# Mutating a helical minibinder against a fungal feruloyl esterase

The site on this feruloyl esterase, an enzyme from Sordariomycetes, poses a problem of mixed chemistry. It consists mostly of loops, where glycine, proline and small side chains lie among charged groups of both signs. A binder has to cover the nonpolar patches while giving partners to the charges and backbone groups it shields from water.

Target sequence: MQLLQAIALLAAATTAAAASCPCTAKTPPFTPGELSADQFTPTTNRRYRVHLPKSYQQSTKTPVIFSYHGAGGTIEKQVKLDGFTDLFRNDRYIVVYLQAATPNGTDKAQWQVAPEARDIDDLGFTSDVLQILGDKVCLDKRRVYAAGKSQGGGFVGQKLACDKGLSKKFAAFAPVSGAYYILDQTKKTCEPTADVPIPCDTERTDTPILAFHGGADPTIPYRGIYRSGTRSCLPDIRHWVREWAFRDGLKGTQDNSTIQGSQNGVKSAWKDERVTLFYDGDNIPHDWPSLVENSDNAGGPTAAFNASDIILPWFERWSLP

Starting binder sequence: SERDERIEDILWTLRTQLIDAKNEILLALKNMGVSLKDRKKVNEALKAIIEEIVEEADRELRK

Modelled complex:
Amino acid sequence: MQLLQAIALLAAATTAAAASCPCTAKTPPFTPGELSADQFTPTTNRRYRVHLPKSYQQSTKTPVIFSYHGAGGTIEKQVKLDGFTDLFRNDRYIVVYLQAATPNGTDKAQWQVAPEARDIDDLGFTSDVLQILGDKVCLDKRRVYAAGKSQGGGFVGQKLACDKGLSKKFAAFAPVSGAYYILDQTKKTCEPTADVPIPCDTERTDTPILAFHGGADPTIPYRGIYRSGTRSCLPDIRHWVREWAFRDGLKGTQDNSTIQGSQNGVKSAWKDERVTLFYDGDNIPHDWPSLVENSDNAGGPTAAFNASDIILPWFERWSLP
Amino acid sequence: SERDERIEDILWTLRTQLIDAKNEILLALKNMGVSLKDRKKVNEALKAIIEEIVEEADRELRK
């Protein structure tokens, strides 16, 4: 009788330990320092890829960045663009690259923030990938971050950061040249774009936001635009960022500084940079800002800074309680 | 007017598509080994042509 109870207790303890934490597994699920093969969500078949930092240890809780490409983009283009997987820049963050769906009857990948993809559940996709990673890698759930370019930046800053539940699972958000669509607008409700109401369902009062935007962006204008064909509003970028500062209770704390080497670039920071806007410069278009050539500036001007080298140290400052 | 708003949205779409094509061309030239100096010249030429196309489309759409 006691021996059978002892065997049952040992079996239950062994089973519970195996099910309770991936941090006790002996080998990582992916090769550190290499971008994984394609991964797919089980029921929705959404594509994502994972990069473990070169020095990753399966026993060590490790922070993660979710990175979202621009409209019509791919995981692989975003990997090259943001440079978050370059060893000289990052040997501490897991980076997860998510592929936007192509709306039925189209051939262009788009995120849920966009009017053409509003019915695609990218919040659910993000939640699923976060859950799957929590089961496979030793994830520091207090240090989950999101970054994205263009429409991917818009998803990060206007959908993910504003989602009531999911926003609480991310420590900080870094949209780059973001397309912050506000849907179901008229010209009268959108204009002036510096005053358009910006809906946001977040319950957080401490959300860190780091945004970048070029003054010469012809795709997502710095001063916003109404789009009658989709009845959507792209707000003035300063207004969009100021609304985050107001939600965080940081009104009256704005400090501006000149970005050295830029054409009238300005860094606007609220409090200890909890909310920050880089106006990249008058001459910078729809780019991921970089001092050196990248796929966004293959024949255009370089920025006075590397956005990726600002984003990574800035993320490290923020964690969930 | 509603027609003017539709024209502005068409022009925005046209400009955006042409800029995307320009960026794809510049990346292709880089992959062929074309110098940055020459790619800058091509970029400036394509920027100017895109604005001419958009301006012509504007005139045609408002006839």
């Amino acid at each position: 009788m006691q021996l059978l109870q002892a065997i049952a207790l040992l079996a239950a303890a062994t089973t519970a330990a195996a099910a309770s934490c991936p941090c006790t597994a002996k080998t990582p699920p992916f090769t550190p320092g290499e971008l994984s093969a394609d991964q797919f969500t089980p029921t929705t078949n959404r594509r994502y890829r994972v990069h473990l930092p070169k020095s990753y240890q399966q026993s060590t809780k490790t922070p993660v960045i979710f990175s979202y490409h621009g409209a019509g983009g791919t995981i692989e283009k975003q990997v090259k663009l943001d440079g978050f997987t370059d060893l000289f820049r990052n040997d501490r963050y897991i980076v997860v690259y998510l592929q936007a769906a192509t709306p039925n009857g189209t051939d262009k990948a788009q995120w849920q923030v966009a009017p053409e993809a509003r019915d695609i559940d990218d919040l659910g996709f993000t939640s699923d990938v976060l859950q799957i990673l929590g089961d496979k890698v030793c994830l520091d759930k207090r240090r989950v971050y999101a970054a994205g370019k263009s429409q991917g930046g818009g998803f990060v800053g206007q959908k993910l950061a504003c989602d009531k539940g999911l926003s609480k699972k991310f420590a900080a958000f870094a949209p780059v040249s973001g397309a912050y669509y506000i849907l179901d607008q008229t010209k009268k409700t959108c204009e002036p774009t510096a005053d358009v109401p910006i809906p946001c369902d977040t319950e957080r009062t401490d959300t860190p936001i780091l945004a970048f935007h070029g003054g010469a962006d012809p795709t997502i204008p710095y001063r916003g635009i109404y789009r009658s064909g989709t009845r959507s509003c792209l707000p003035d970028i300063r207004h969009w960022v100021r609304e985050w500062a107001f939600r965080d209770g940081l009104k009256g704390t704005q400090d501006n500084s000149t970005i050295q080497g830029s054409q009238n670039g300005v860094k606007s920071a609220w409090k200890d940079e909890r909310v920050t806007l880089f106006y990249d410069g008058d001459n910078i278009p729809h780019d991921w800002p970089s001092l050196v050539e990248n796929s966004d500036n293959a024949g255009g001007p370089t920025a006075a800074f590397n956005a990726s080298d600002i984003i990574l140290p800035w993320f490290e400052r923020w964690s969930l309680p | 007017s509603e027609r003017d708003e539709r024209i502005e949205d068409i022009l925005w779409t046209l400009r955006t598509q042409l800029i995307d094509a320009k960026n794809e061309i510049l990346l292709a030239l880089k992959n062929m080994g074309v110098s940055l100096k020459d790619r800058k010249k091509v970029n400036e030429a394509l920027k100017a042509i895109i604005e001419e196309i958009v301006e012509e489309a504007d005139r045609e759409l408002r006839k």

All structures and binding effects described here are computed, and none comes from an experiment.

The 63-residue binder meets the site with two helices. On helix 1, E5, D9, W12, T16 and I19 face target K187 and the stretch from P218 to S228. Binder L26, L27 and K30, further along that helix, join R39 and N43 of helix 2 against the target loop around E293 to G299. Each mutant is built from and compared with the reference, the best design up to that point.

## Mutant 1: E5Q, L26A, N43A

With E5Q, L26A and N43A, computed binding goes down sharply. In the reference, binder E5 lies against target K187 and makes a backbone hydrogen bond to S228. Binder L26 touches target A298, and binder N43 rests on target G299 and hydrogen-bonds to its backbone. The mutant cannot be placed reliably on the target, so its contacts are unknown. Removing a charge beside a lysine and shortening two contacting side chains could each contribute.

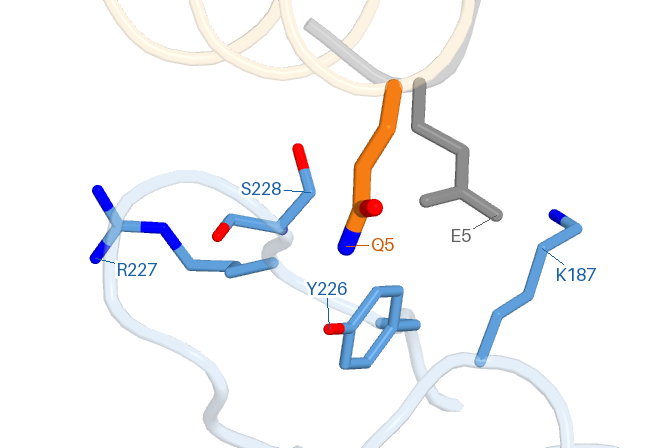
E5Q near target K187, R227 and S228, with the mutant overlaid on the reference pose, the old side chain gray, the new one orange and target residues blue. The close-ups each come from a single predicted structure, whose polar contacts are dashed; the text counts only contacts that most of the models share.

## Mutant 2: D9E, T16V, K47M

Computed binding goes up with D9E, T16V and K47M. Binder D9 forms a salt bridge with target R227. E9, one methylene longer, keeps it while also hydrogen-bonding to the target's S228 backbone and touching G229. Binder V16 meets target T219 as threonine did, with a methyl in place of the hydroxyl. Position 47 on helix 2 has no lasting target contact in either form, and binder N43 loses its hydrogen bond to target G299.

The reach of glutamate is a plausible source of the gain, although no mutant separates the three changes. All are carried into the new reference.

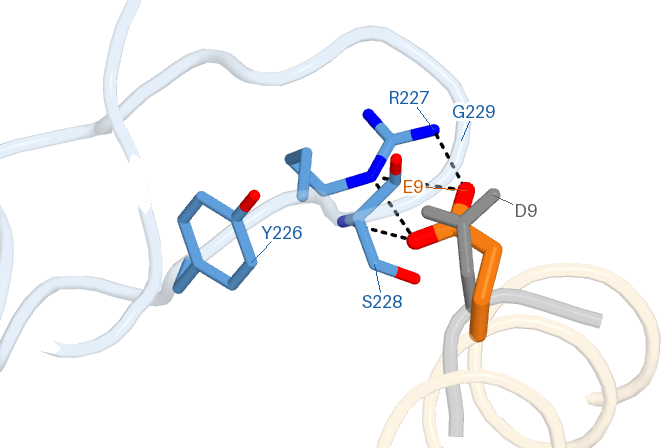
D9E beside target Y226, R227, S228 and G229.

## Mutant 3: E5K, V16A, N43P

E5K, V16A and N43P send computed binding far down. The binder takes a different pose, in which K5 and A16 have no stable partners and P43 only grazes target V292. The reference contacts of these positions, with target K187, S228, T219 and G299, are gone. Lysine may be repelled by target K187, alanine offers less surface than valine, and proline may distort helix 2.

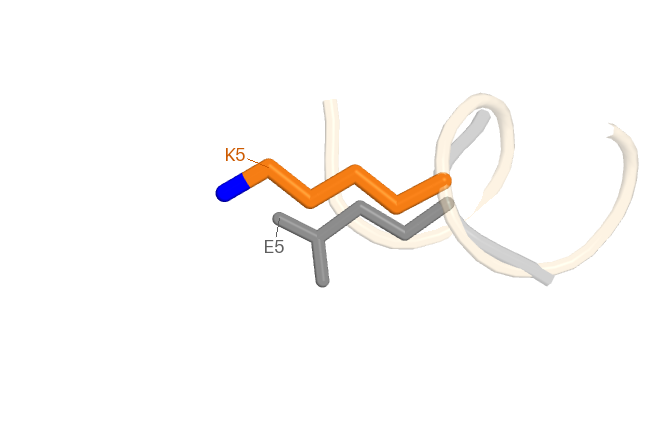
E5K, with the reference binder overlaid on the new pose and no target residue near enough to be drawn.

## Mutant 4: L27Y, K30F

The pair L27Y and K30F brings a large drop in computed binding. In the reference, binder L27 sits against target S295 and A298, and binder K30 forms a salt bridge with target E293. The mutant yields no dependable pose. Phenylalanine cannot pair with a carboxylate, and two aromatic rings may be too bulky for this loop.

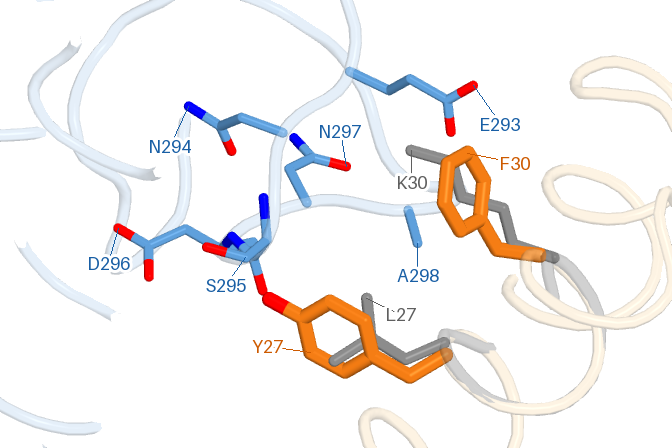
L27Y and K30F overlaid on the reference pose, beside the target loop from E293 to A298.

## Mutant 5: L26I, K30R, R39F

Computed binding goes down steeply with L26I, K30R and R39F, and the binder's placement becomes uncertain. Binder R39 normally does two jobs, pairing with target E293 and hydrogen-bonding to the backbone of target A298. Phenylalanine can do neither, which makes it a likely cause. The milder mutations keep a nonpolar side chain for target A298 and a positive charge for E293, but their different shapes may also matter.

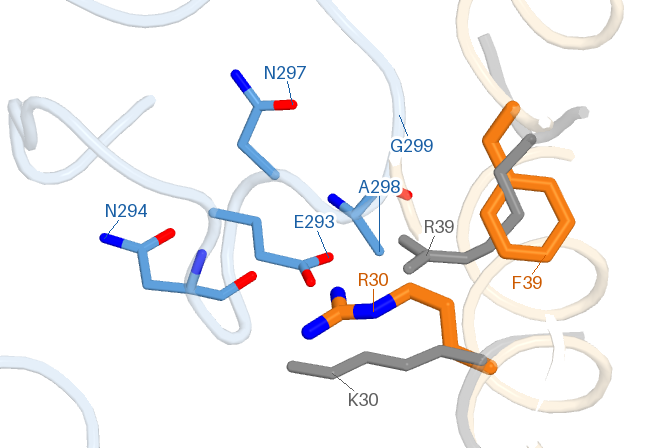
R39F and K30R overlaid on the reference pose, near target E293, N294, A298 and G299.

## Mutant 6: E5S, I19L, L27M

For E5S, I19L and L27M, computed binding goes down by a wide margin, with no trustworthy pose. Serine removes the binder's negative charge near target K187. The other mutations reshape nonpolar side chains that cover target P218 (binder I19) and target S295 and A298 (binder L27). Every mutant that replaces E5 fares badly, which suggests a role for the glutamate, but each also alters other contacts.

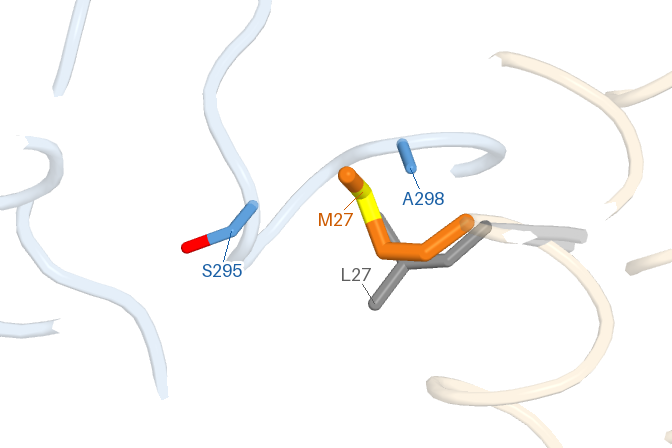
L27M beside target S295 and A298.

## Mutant 7: D20E, K40R, N43Y

D20E, K40R and N43Y make computed binding go up. Binder N43 touches only target G299, whereas Y43 extends across G299, G300 and P301. Glycines leave the backbone exposed, and together with proline they plausibly offer a good seat for an aromatic ring. Binder E20 forms a salt bridge with target K108, where D20 had no regular partner. R40, like K40, only brushes target G299.

Nearby, binder L36 comes against target E293, while binder K30 loses its packing there but keeps the salt bridge. Either Y43 or E20 could account for the gain, and all three mutations enter the reference.

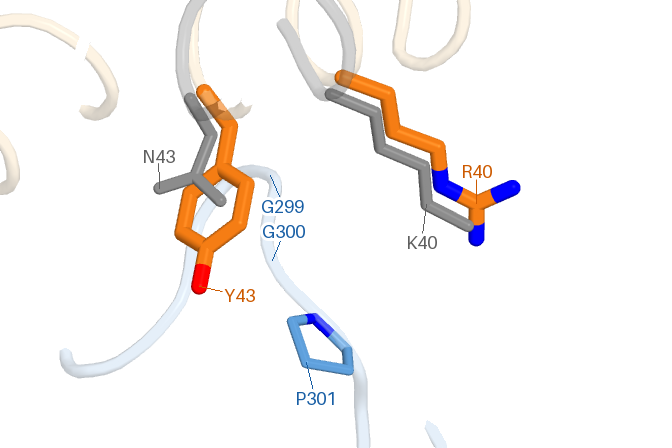
N43Y and K40R beside target G299, G300 and P301.

## Mutant 8: E9M, R15P, Y43T

Combining E9M, R15P and Y43T drives computed binding far down and leaves the pose unresolved. Methionine cannot make the salt bridge and hydrogen bond that binder E9 forms with target R227 and S228. Proline replaces an arginine that lies on target P218, and it may kink helix 1. Threonine is probably too small to span target G299 to P301.

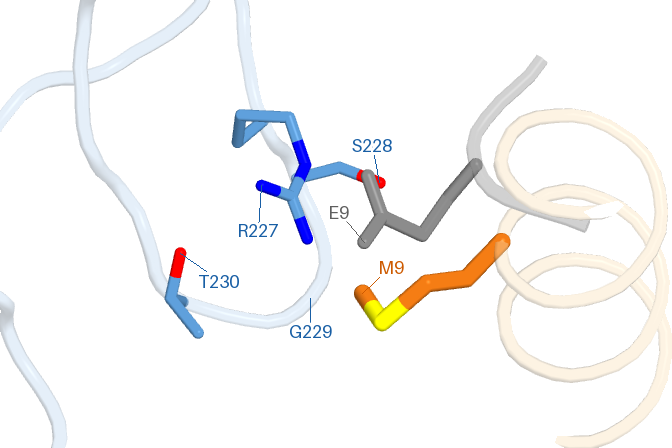
E9M overlaid on the reference pose, near target R227, S228, G229 and T230.

## Mutant 9: R39K, R40K

Computed binding goes down markedly with R39K and R40K, although both preserve charge. Binder K39 still pairs with target E293 but loses the hydrogen bond to the backbone of target A298. Position 40 keeps its marginal contact with target G299. Binder K30 gives up its salt bridge and instead leans on target E293 and N294, while binder R15 and L27 lose contact with target P218 and A298, respectively.

Arginine's broad guanidinium group can engage two partners more readily than lysine's single amine. That makes position 39 the more likely cause, though R40K is not excluded.

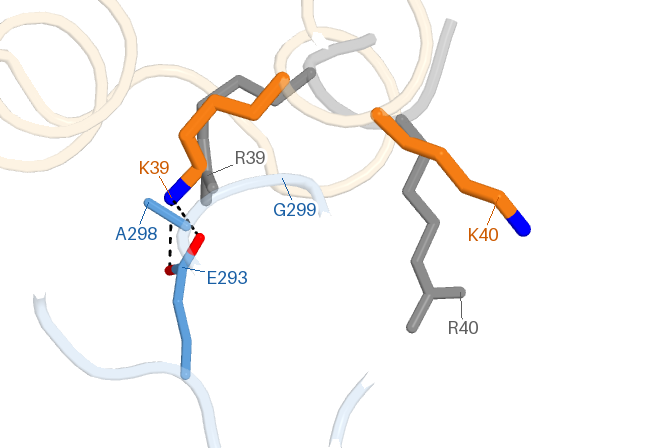
R39K and R40K near target E293, A298 and G299.

## Mutant 10: W12Y, I19V

With W12Y and I19V, computed binding goes up. Binder W12 hydrogen-bonds to the backbone of target T219 and lies against I225 and R227. Y12 retains all of this and adds a hydrogen bond to target R227, while the smaller binder V19 still covers target P218. The tyrosine hydroxyl, which both donates and accepts hydrogen bonds, may suit this partly polar surface, but its effect is not separated from that of valine. Both mutations join the reference.

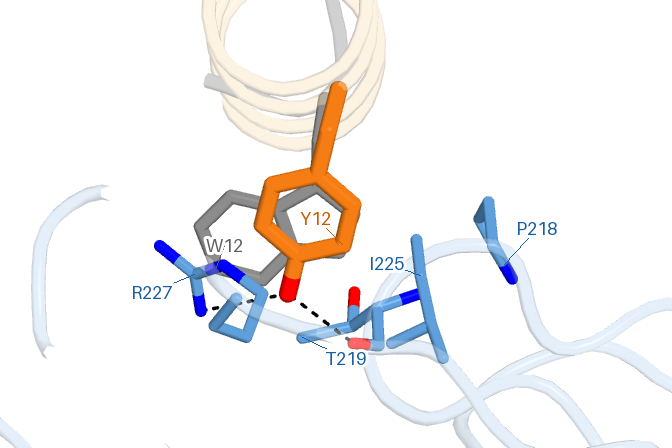
W12Y among target P218, T219, I225 and R227.

## Mutant 11: A21S, L27D, R39K

A21S, L27D and R39K produce a large fall in computed binding, and no credible pose emerges. Binder A21 has no regular target contact to lose. L27D puts a carboxylate where leucine meets target S295 and A298, on a loop that already carries the acidic E293 and D296. R39K probably sacrifices the hydrogen bond to target A298 again.

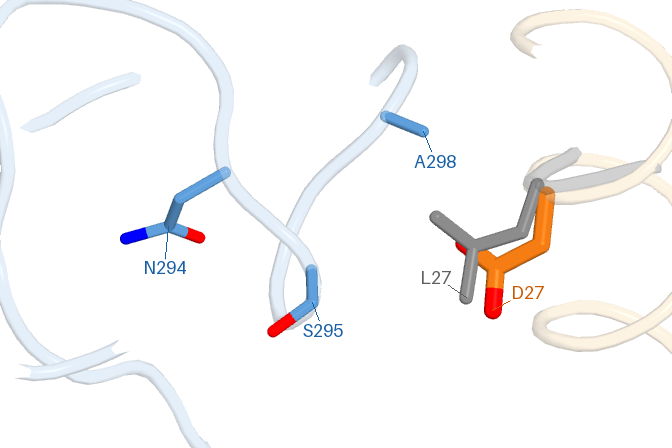
L27D overlaid on the reference pose, beside target N294, S295 and A298.

## Mutant 12: T13V, I25V

Computed binding stays about level with T13V and I25V. Neither helix 1 position holds a lasting target contact in the reference. In the mutant, binder V13 just skims target R227 and V25 still has no partner. These modest changes outside the main contacts appear to be tolerated, but they are not carried forward.

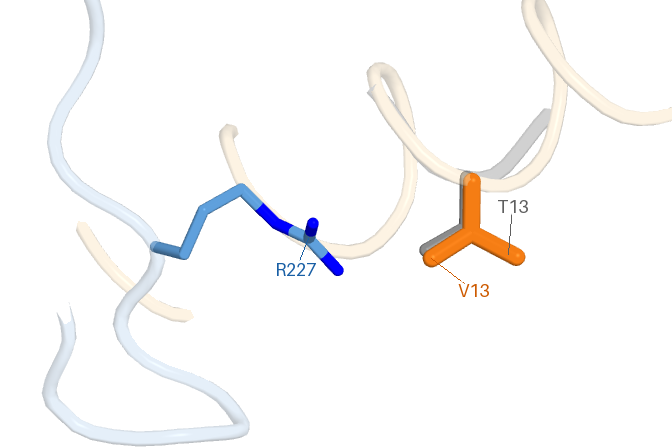
T13V near target R227.

## Mutant 13: E24D, R39K, L61A

Under E24D, R39K and L61A, computed binding goes down heavily and the pose is undetermined. Of these binder positions, only 39 consistently engages the target, at E293 and A298. This strengthens the case for arginine, although the other two mutations could destabilize the binder's helices.

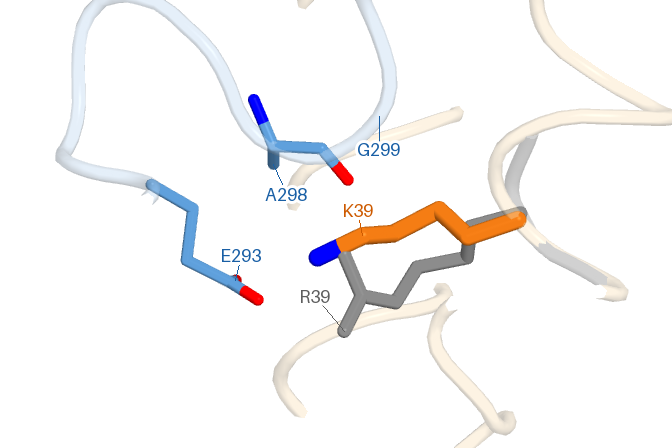
R39K overlaid on the reference pose, near target E293, A298 and G299.

## Mutant 14: E9Y, R39Q, Y43F

E9Y, R39Q and Y43F take computed binding far down, again without a reliable pose. The first two remove the charges that pair with target R227 and E293, a plausible explanation for the loss. Binder F43 keeps a ring that could cover target G299 to P301, so the result says little about the value of the tyrosine hydroxyl.

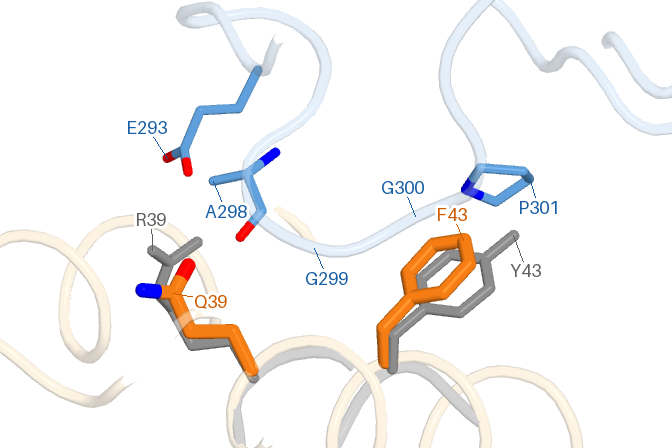
Y43F and R39Q overlaid on the reference pose, near target E293 and A298 to P301.

## The resulting design

The best design is mutant 10, which carries D9E, W12Y, T16V, I19V, D20E, K40R, N43Y and K47M. Its computed binding is far above that of the starting binder, and its interface is predicted with confidence. The model also shows a salt bridge from binder E8 to target K187, while the one between binder E20 and target K108 is not among its final contacts.

Final binder sequence: SERDERIEEILYTLRVQLVEAKNEILLALKNMGVSLKDRRKVYEALMAIIEEIVEEADRELRK

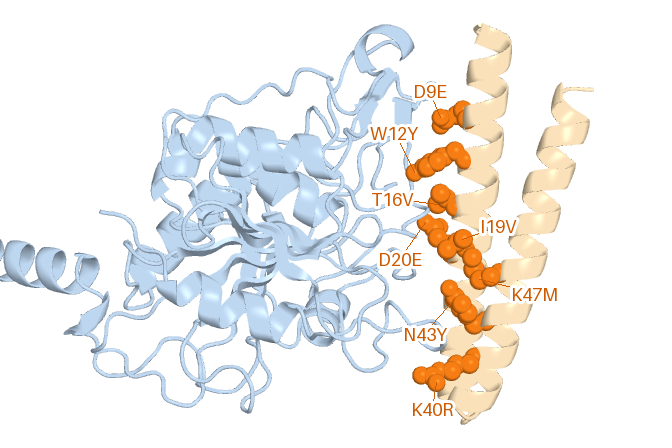
The whole final complex, with the target pale blue, the binder pale orange and side chains that differ from the start as orange spheres.

## What the target wants from a binder

The predictions favor complementary charges at both ends of the site. At one end, binder glutamates 5 and 8 face target K187, and glutamate 9 reaches both R227 and the S228 backbone. At the other, binder K30 and R39 pair with target E293, with arginine also reaching the A298 backbone.

Between and beside these charges, the favored binder has tyrosine at 12 against target T219, I225 and R227, and tyrosine at 43 across target G299 to P301. Valines at 16 and 19, with R15, cover target T219 and P218, and leucines at 26 and 27 meet target S295 and A298.

The predictions argue against removing or reversing the interface charges, replacing R39 even with lysine, putting bulky or acidic groups at 27, shrinking position 43 and placing proline within either helix. Because the mutations always come in groups, these preferences are inferences rather than isolated effects.